The target is a DUF4259 domain-containing protein from Leptospira noguchii. Its binding site centres on a helix that mixes acidic and hydrophobic side chains, with loops on either side. All structures and binding effects here are model predictions, not experimental findings.

Target sequence: MGAWGYKALESDEGLDVICFLEREYSDTNEFNLSKVIESMKGELLGNDIDEIDFLYDNTVIALSELYFEFKDCGALNIEGLKHIKNFTVDQESLQWIHKRLQSIKNNEPGKDGIREIVDIWKESNLWKKRENHINELIEIIK

Starting binder, an 82-residue minibinder: SRERFRRHRAVRAELSGLFDRLIARLLADPDREDEVLEAILEELDRYIRENVADEYKDDVADYMRGFAERRLESQAAFLRRQ

Co-folded model of the target and the binder:
């Protein structure tokens, strides 16, 4: 399986986020959320950041999980990201993430009439945990 | 950069099941994390030698070694919480 837990970071696609951040931010000690989002366009996010896609949805959830961990612990407990000492956010970026998490929660469809990440979640034994997790992230990001 | 990222993901997708099988060894013996990492890296090196074009081998190896370390770290922590 390409996922071992209910968190976005507990999946291969979540680790792509970690590996991207580790490589792109190895020489800095801070994340700025708007700059991180900008750096991911066309790779882990679409060129249109509102495009609905499994990879892009997972990226947004993973970023939310990293921000929550930093808020909660004052650091990221991932070996390649322990050097990050500050994680700044702006209202526009937080609102964009919050809106995206709501869209995922509400199963809002993409262009093909489905939302792939939700379909995959509903097929797993962890659906309820994943739904609860999204609700928790929505409450933290607001 | 998009082509590079897509290439890395393709290799990772091919190896995901192998990583699951090797990391599952920690269920029987949680203290063998270093041995599991060595096994993962050996299989990764073999896959890259046999399946990745010469011009991309170094780039793919750099990405996938880091990925494998993060995956082992994350999955081992998950298993300990179970």
């Amino acid at each position: 399986m390409g996922a071992w837990g209910y968190k976005a970071l507990e999946s291969d696609e979540g680790l792509d986020v970690i590996c991207f951040l580790e490589r792109e931010y190895s020489d800095t000690n801070e994340f700025n959320l708007s700059k991180v989002i900008e750096s991911m366009k066309g790779e882990l996010l679409g060129n249109d950041i509102d495009e609905i896609d499994f990879l892009y949805d997972n990226t947004v959830i993973a970023l939310s999980e990293l921000y929550f961990e930093f808020k909660d612990c004052g650091a990221l407990n991932i070996e390649g990201l322990k050097h990050i000492k500050n994680f700044t956010v702006d209202q526009e970026s937080l609102q964009w993430i919050h809106k995206r998490l709501q869209s995922i929660k509400n199963n809002e469809p993409g262009k093909d009439g489905i939302r792939e990440i939700v379909d995959i979640w509903k097929e797993s034994n962890l659906w309820k945990k994943r739904e609860n997790h999204i609700n928790e992230l929505i409450e933290i990001i607001k | 950069s998009r082509e590079r990222f897509r290439r890395h993901r393709a290799v990772r997708a091919e190896l995901s099941g192998l990583f699951d099988r090797l990391i599952a060894r920690l269920l029987a013996d949680p203290d063998r994390e270093d041995e599991v990492l060595e096994a993962i890296l050996e299989e990764l090196d073999r896959y890259i030698r046999e399946n990745v074009a010469d011009e991309y081998k170094d780039d793919v190896a750099d990405y996938m070694r880091g990925f494998a370390e993060r995956r082992l770290e994350s999955q081992a922590a998950f298993l300990r919480r179970q």

The binder meets the site with its first and third helices. Each design modifies the running best, initially the starting binder, and is compared with it.

## Design 1: position 5

Which direction does affinity for the target move with Phe5Arg?

Prediction: Sharply downward. In the binder's first helix, Phe5 rests against target Asp16, Glu43 and Leu44. Arginine forms a salt bridge with Glu43 but leaves the other residues, suggesting that charge pairing cannot replace a ring's packing here. The starting binder stays.

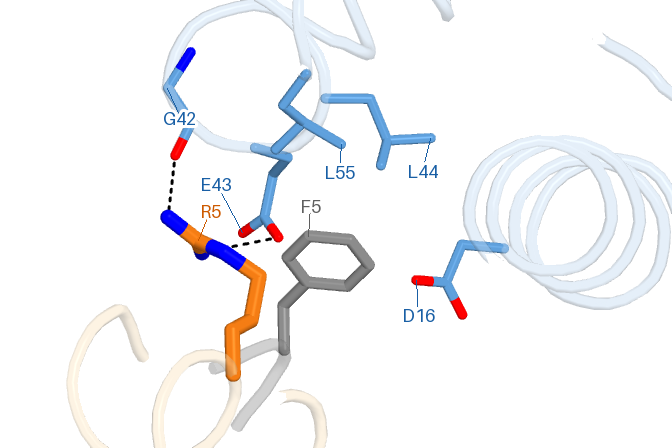
Phe5Arg near target Asp16, Glu43 and Leu44, with the old side chain gray, the new one orange and target residues blue. Throughout, dashed lines are the polar contacts of just the one model drawn; the discussion ignores those that don't recur across predictions.

## Design 2: position 5 again

What impact does Phe5Trp have on binding strength?

Prediction: Binding strength increases. Tryptophan keeps phenylalanine's contacts, reaches target Phe20 and hydrogen-bonds to target Glu43. Its broader ring and polar NH seem to suit this partly hydrophobic, partly acidic patch. This design becomes the running best.

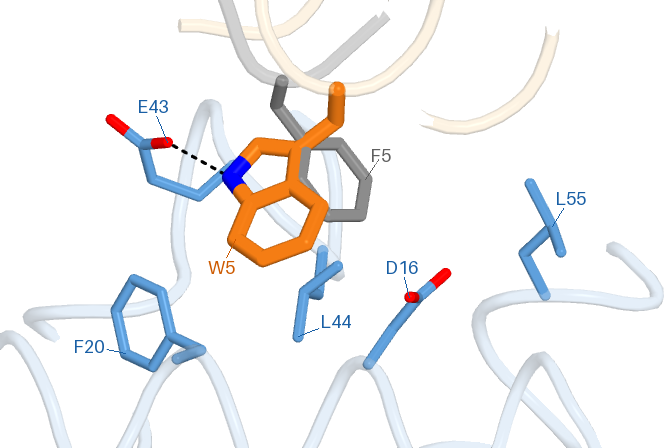
Phe5Trp with target Asp16, Phe20, Glu43 and Leu44.

## Design 3: position 12

Should we expect Arg12Gly to leave binding intact, or change it?

Prediction: Change it, much for the worse. In the first helix, Arg12 lies against target Asp12 and forms a salt bridge with target Asp16. With glycine, the binder has no reliable placement. Losing that charge pair is a likely cause, though glycine can also destabilize helices. Arg12 stays.

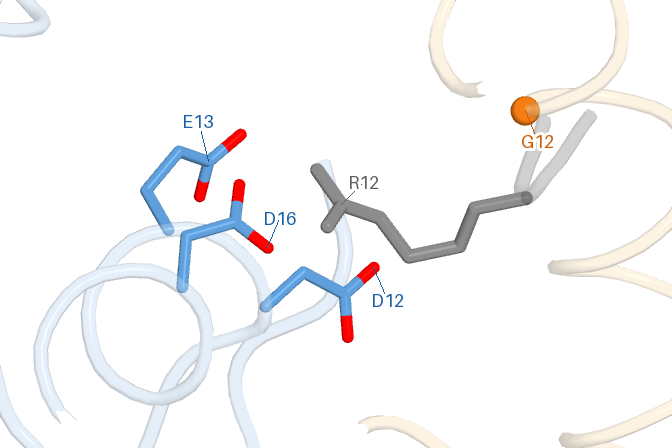
Arg12Gly laid onto the earlier pose, beside target Asp12, Glu13 and Asp16.

## Design 4: position 5

Which way does affinity move with Trp5Glu?

Prediction: Steeply downward. Glutamate makes no lasting contact with the patch tryptophan covered. It lacks the ring's surface, and target Asp16 and Glu43 probably repel it. Trp5 stays.

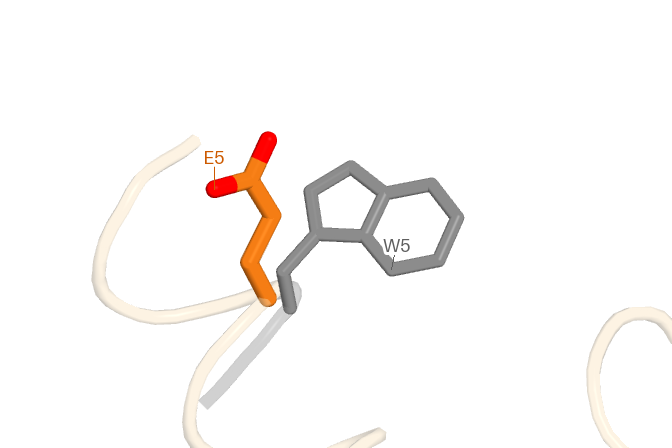
Trp5Glu, with the old binder laid onto the new pose and no target residue close enough to draw.

## Design 5: position 74

How does Ser74Val affect binding strength?

Prediction: Binding strength falls greatly. Ser74, in the third helix, touches target Trp4 and hydrogen-bonds to it. Valine still touches Trp4 and adds target Leu15, but has no hydroxyl. The lost hydrogen bond may matter more than the added packing, and valine's branched shape is also less suited to a helix. Ser74 stays.

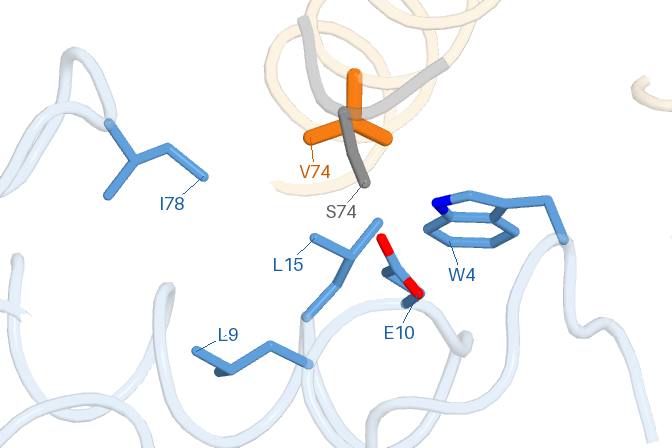
Ser74Val with target Trp4, Leu9, Glu10 and Leu15.

## Design 6: positions 12, 71 and 81

Do Arg12Ala, Arg71Ser and Arg81Gly together leave binding intact, or change it?

Prediction: Change it, much for the worse. Binder Arg12 pairs with target Asp16, Arg71 lies against target Trp4 and Leu15, and Arg81 pairs with target Glu10. Without them, the binder's position becomes uncertain. Removing positive charge opposite an acidic surface is a plausible cause, but the blame cannot be divided. The arginines stay.

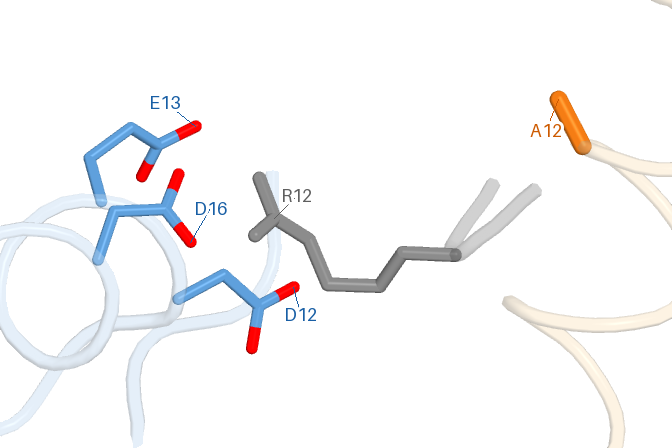
Arg12Ala laid onto the earlier pose, near target Asp12, Glu13 and Asp16.

## Design 7: positions 9, 67 and 78

Where does affinity go with Arg9Thr, Phe67Ile and Phe78Leu?

Prediction: Far downward. In the third helix, Ile67 keeps target Leu15 and Cys19 but loses Asp12, while Leu78 keeps target Trp4 but loses Gly5. In the first, Thr9 makes no stable contact where arginine only grazed the target. Reduced aromatic coverage may explain the combined loss. None is kept.

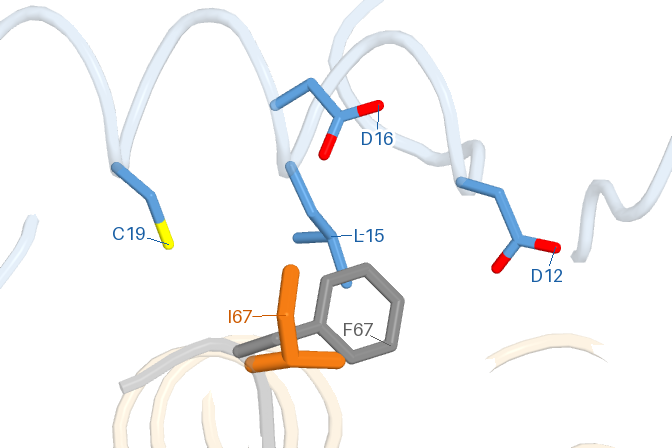
Phe67Ile with target Asp12, Leu15, Asp16 and Cys19.

## Design 8: position 5

What does Trp5Tyr do to binding strength?

Prediction: Binding strength decreases. Tyrosine holds on to target Leu44 but gives up Asp16, Phe20 and Glu43, including the hydrogen bond. Being aromatic is apparently not enough, and the ring's shape and the placement of its polar group probably count too. Trp5 stays.

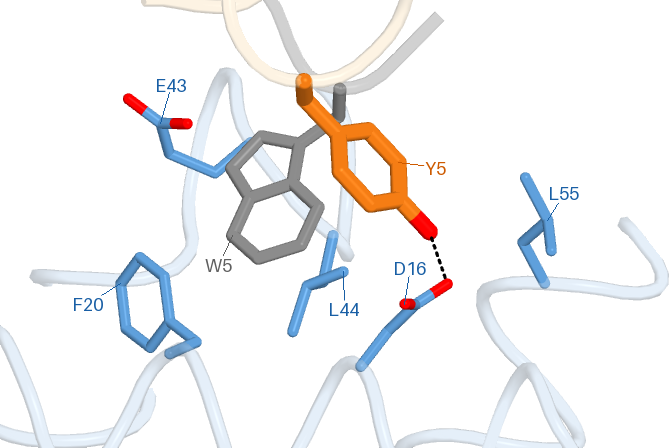
Trp5Tyr with target Asp16, Phe20, Glu43 and Leu44.

## Design 9: position 78

Should we expect Phe78Trp to preserve binding, or change it?

Prediction: Leave it about intact. Phe78 covers target Trp4 and Gly5. Tryptophan loses Gly5 but adds a hydrogen bond to the backbone of target Trp4, seemingly an even trade. The running best keeps Phe78.

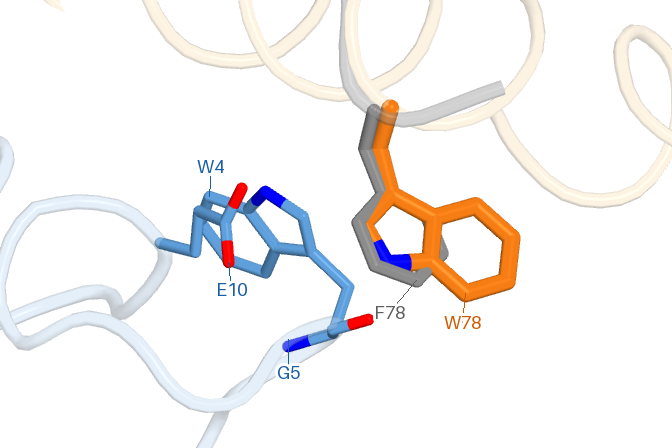
Phe78Trp with target Trp4, Gly5 and Glu10.

## Design 10: positions 66, 67 and 71

Which direction does affinity move with Gly66Leu, Phe67Trp and Arg71Lys?

Prediction: Upward. These third-helix positions face the target's central helix. Where glycine only brushed target Cys19, Leu66 nestles against Cys19, Glu22 and Arg23. Trp67 retains the packing on target Asp12, Leu15 and Cys19, adding hydrogen bonds to Asp16 and the Asp12 backbone. Lys71 leaves target Trp4, keeps Leu15 and forms a salt bridge with Asp12.

Fuller packing and better polar pairing plausibly contribute, though no change can be credited alone. All three enter the new running best.

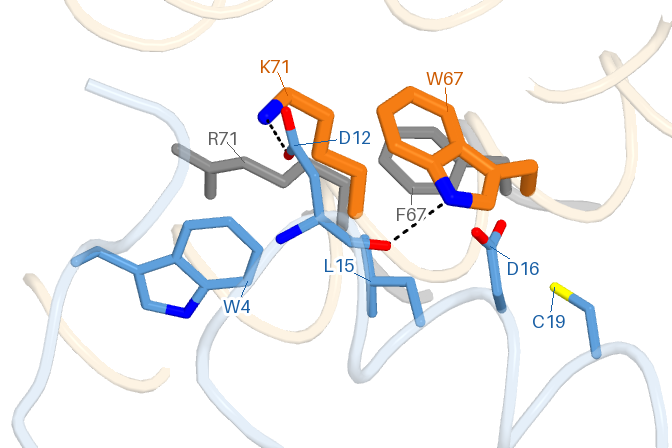
Phe67Trp and Arg71Lys with target Trp4, Asp12, Leu15, Asp16 and Cys19.

## Design 11: positions 5, 9 and 73

What impact do Trp5Arg, Arg9Met and Glu73Arg have on binding strength?

Prediction: Binding strength drops sharply. Arg5 hydrogen-bonds to the backbone of target Glu43 but abandons Asp16 and Leu44. Met9 touches target Asp16 in place of Leu55. In the third helix, Arg73 loses glutamate's contact with target Glu79, despite now having the complementary charge. The missing ring is a suspect, given Design 1, but is not isolated here. None is kept.

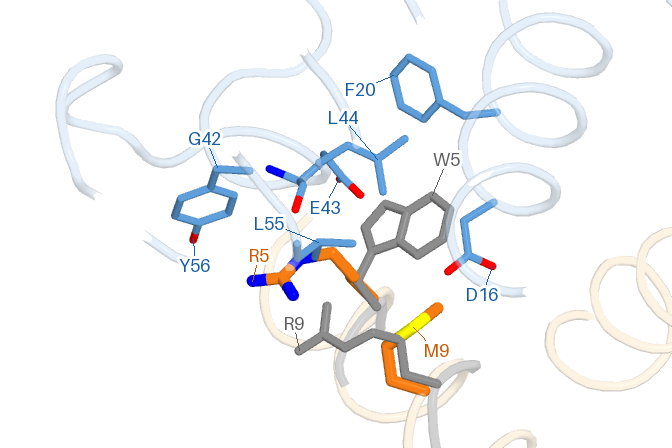
Trp5Arg and Arg9Met with target Asp16, Glu43, Leu44 and Leu55.

## Design 12: position 2

Does Arg2Val leave binding intact, or change it?

Prediction: Leave it essentially intact. At the start of the first helix, Arg2 only skims target Gly42. Valine sits against that residue, and their backbones hydrogen-bond, but this peripheral contact seems to add little. Arg2 stays.

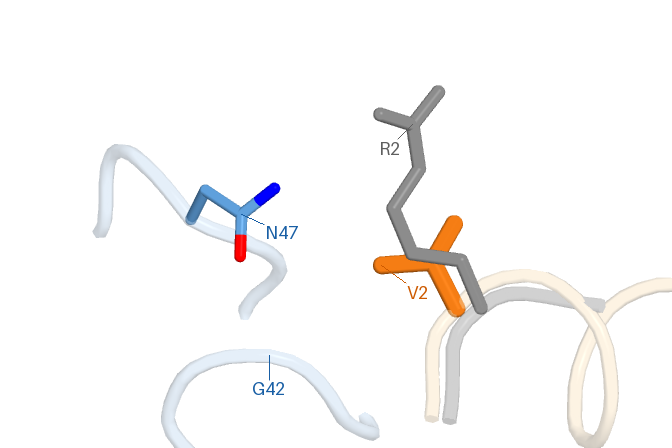
Arg2Val with target Gly42 and Asn47.

## Design 13: positions 1, 12 and 71

Which way does affinity move with Ser1Trp, Arg12Asp and Lys71Gln?

Prediction: Sharply downward. Ser1, at the binder's tip, makes a backbone hydrogen bond with target Glu43, while Arg12 and Lys71 pair with target Asp16 and Asp12, respectively. The altered binder has no dependable pose. Reversing one positive charge and removing another probably clashes with this acidic surface, though the individual effects are unknown. None is kept.

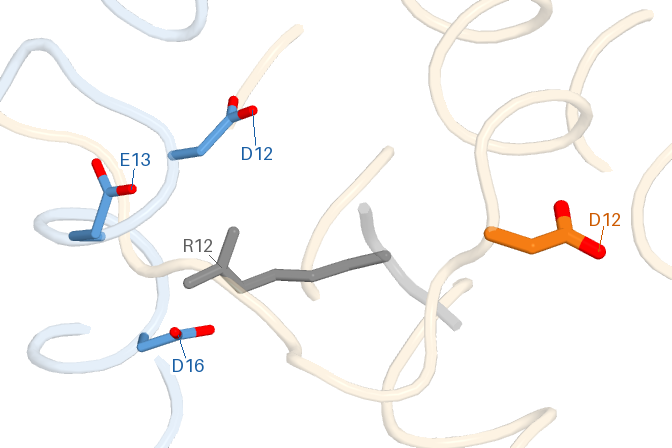
Arg12Asp laid onto the earlier pose, beside target Asp12, Glu13 and Asp16.

## Design 14: position 75

How does Gln75Asp affect binding strength?

Prediction: Binding strength decreases greatly. Gln75, in the third helix, leans on target Trp4, which the shorter aspartate hardly reaches. Binder Phe78 also loses target Gly5, and binder Ser16 loses its hydrogen bond to target Asp12. Poorer packing and extra negative charge near an acidic target may both contribute. Gln75 stays.

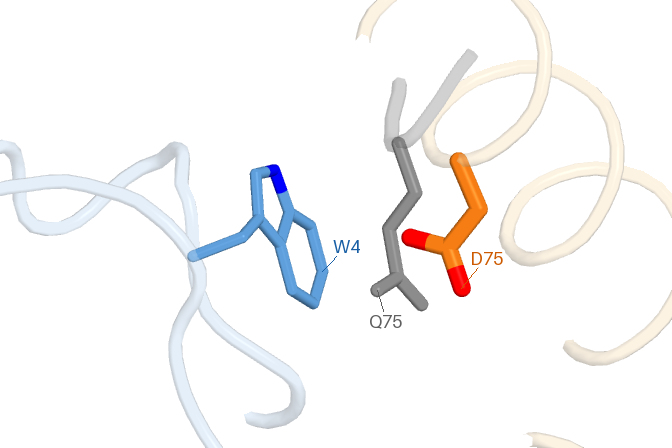
Gln75Asp beside target Trp4.

## Design 15: positions 5, 73 and 78

Should we expect Trp5Arg, Glu73Ala and Phe78Arg to preserve binding, or change it?

Prediction: Change it, for the worse. Arg5 again keeps target Glu43 while losing Asp16 and Leu44. Ala73 still touches target Glu79. Arg78 stays against target Trp4 and trades Gly5 for a salt bridge with Glu10. That pairing apparently cannot offset the set's lost packing. None is kept.

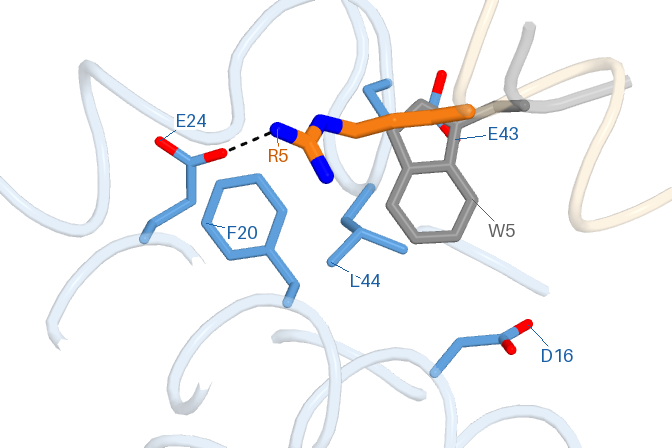
Trp5Arg with target Asp16, Phe20, Glu43 and Leu44.

## Design 16: position 16

Where does affinity go with Ser16Glu?

Prediction: Downward. Ser16, in the first helix, hydrogen-bonds to target Asp12. Glutamate replaces that bond with a negative charge close to the aspartate, probably turning attraction into repulsion. Ser16 stays.

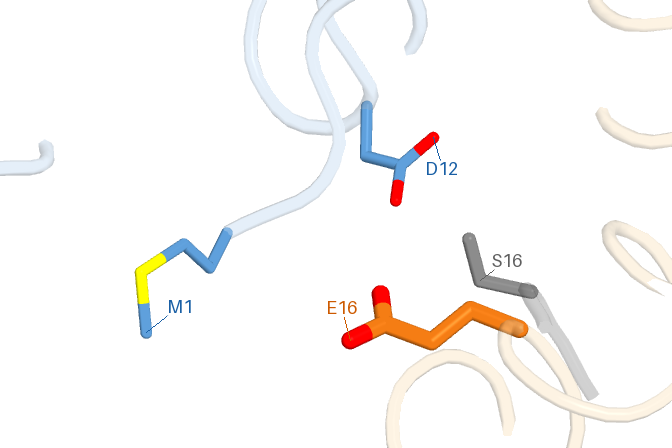
Ser16Glu with target Met1 and Asp12.

## Design 17: position 9

What does Arg9Glu do to binding strength?

Prediction: Binding strength is largely unaffected. Arg9 rests on target Leu55, which glutamate only grazes. This arginine has no salt bridge in the running best, which may explain why reversing its charge is tolerated. Arg9 stays.

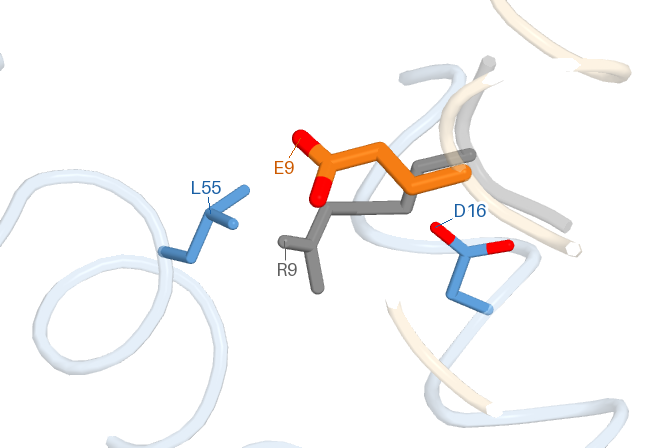
Arg9Glu with target Asp16 and Leu55.

## Design 18: positions 66, 70 and 75

Do Leu66Phe, Arg70Lys and Gln75Asn leave binding intact, or change it?

Prediction: Change it, for the worse. Phe66 touches the same target residues as leucine, and Asn75 still meets target Trp4. In the third helix, Lys70 preserves arginine's salt bridge with target Glu22 but loses its packing on Ile18 and Glu79. That is the clearest loss of contact, though any of the changes could be responsible. None is kept.

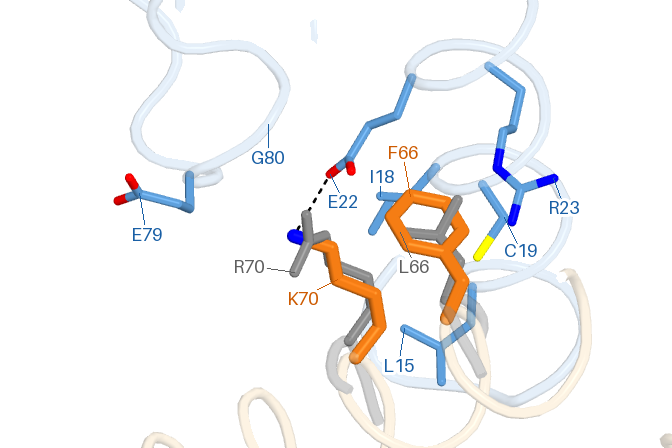
Arg70Lys and Leu66Phe with target Ile18, Cys19, Glu22, Arg23 and Glu79.

## What this target wants

The best overall is Design 10, carrying Phe5Trp, Gly66Leu, Phe67Trp and Arg71Lys. It is predicted to bind far more strongly than the starting binder, with a confidently modelled interface.

Final sequence: SRERWRRHRAVRAELSGLFDRLIARLLADPDREDEVLEAILEELDRYIRENVADEYKDDVADYMRLWAERKLESQAAFLRRQ

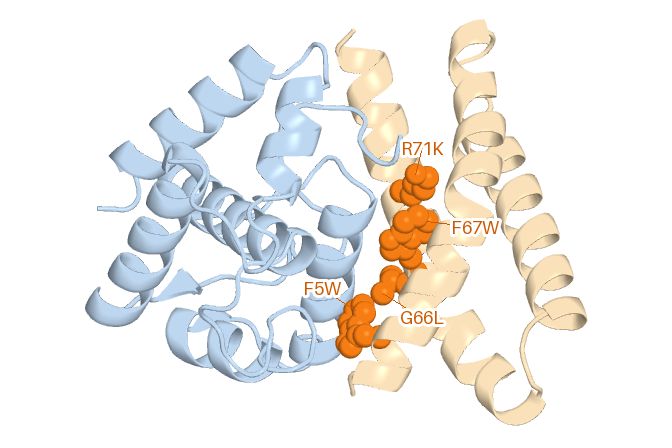
The whole final complex, with the target pale blue, the binder pale orange and side chains that differ from the start as orange spheres.

In the binder's first helix, the predictions favor tryptophan at 5, spanning target Asp16, Glu43 and Leu44. They also favor arginine at 12, paired with target Asp16, and a small hydrogen-bond donor such as serine at 16, facing target Asp12.

In the third helix, they favor Leu66, Trp67 and Lys71 as a set, combining packing around target Leu15 and Cys19 with polar bonds to the aspartates. Binder Arg70 supplies both packing and a salt bridge to target Glu22, although it is never changed alone. Around target Trp4, the preference is for serine at 74, glutamine at 75 and an aromatic ring at 78.

Binder positions 2 and 9 appear more forgiving. Elsewhere, the predictions argue against removing Arg12, putting acidic side chains at 5, 16 or 75, placing valine at 74, or trading the ring at 5 for a salt bridge.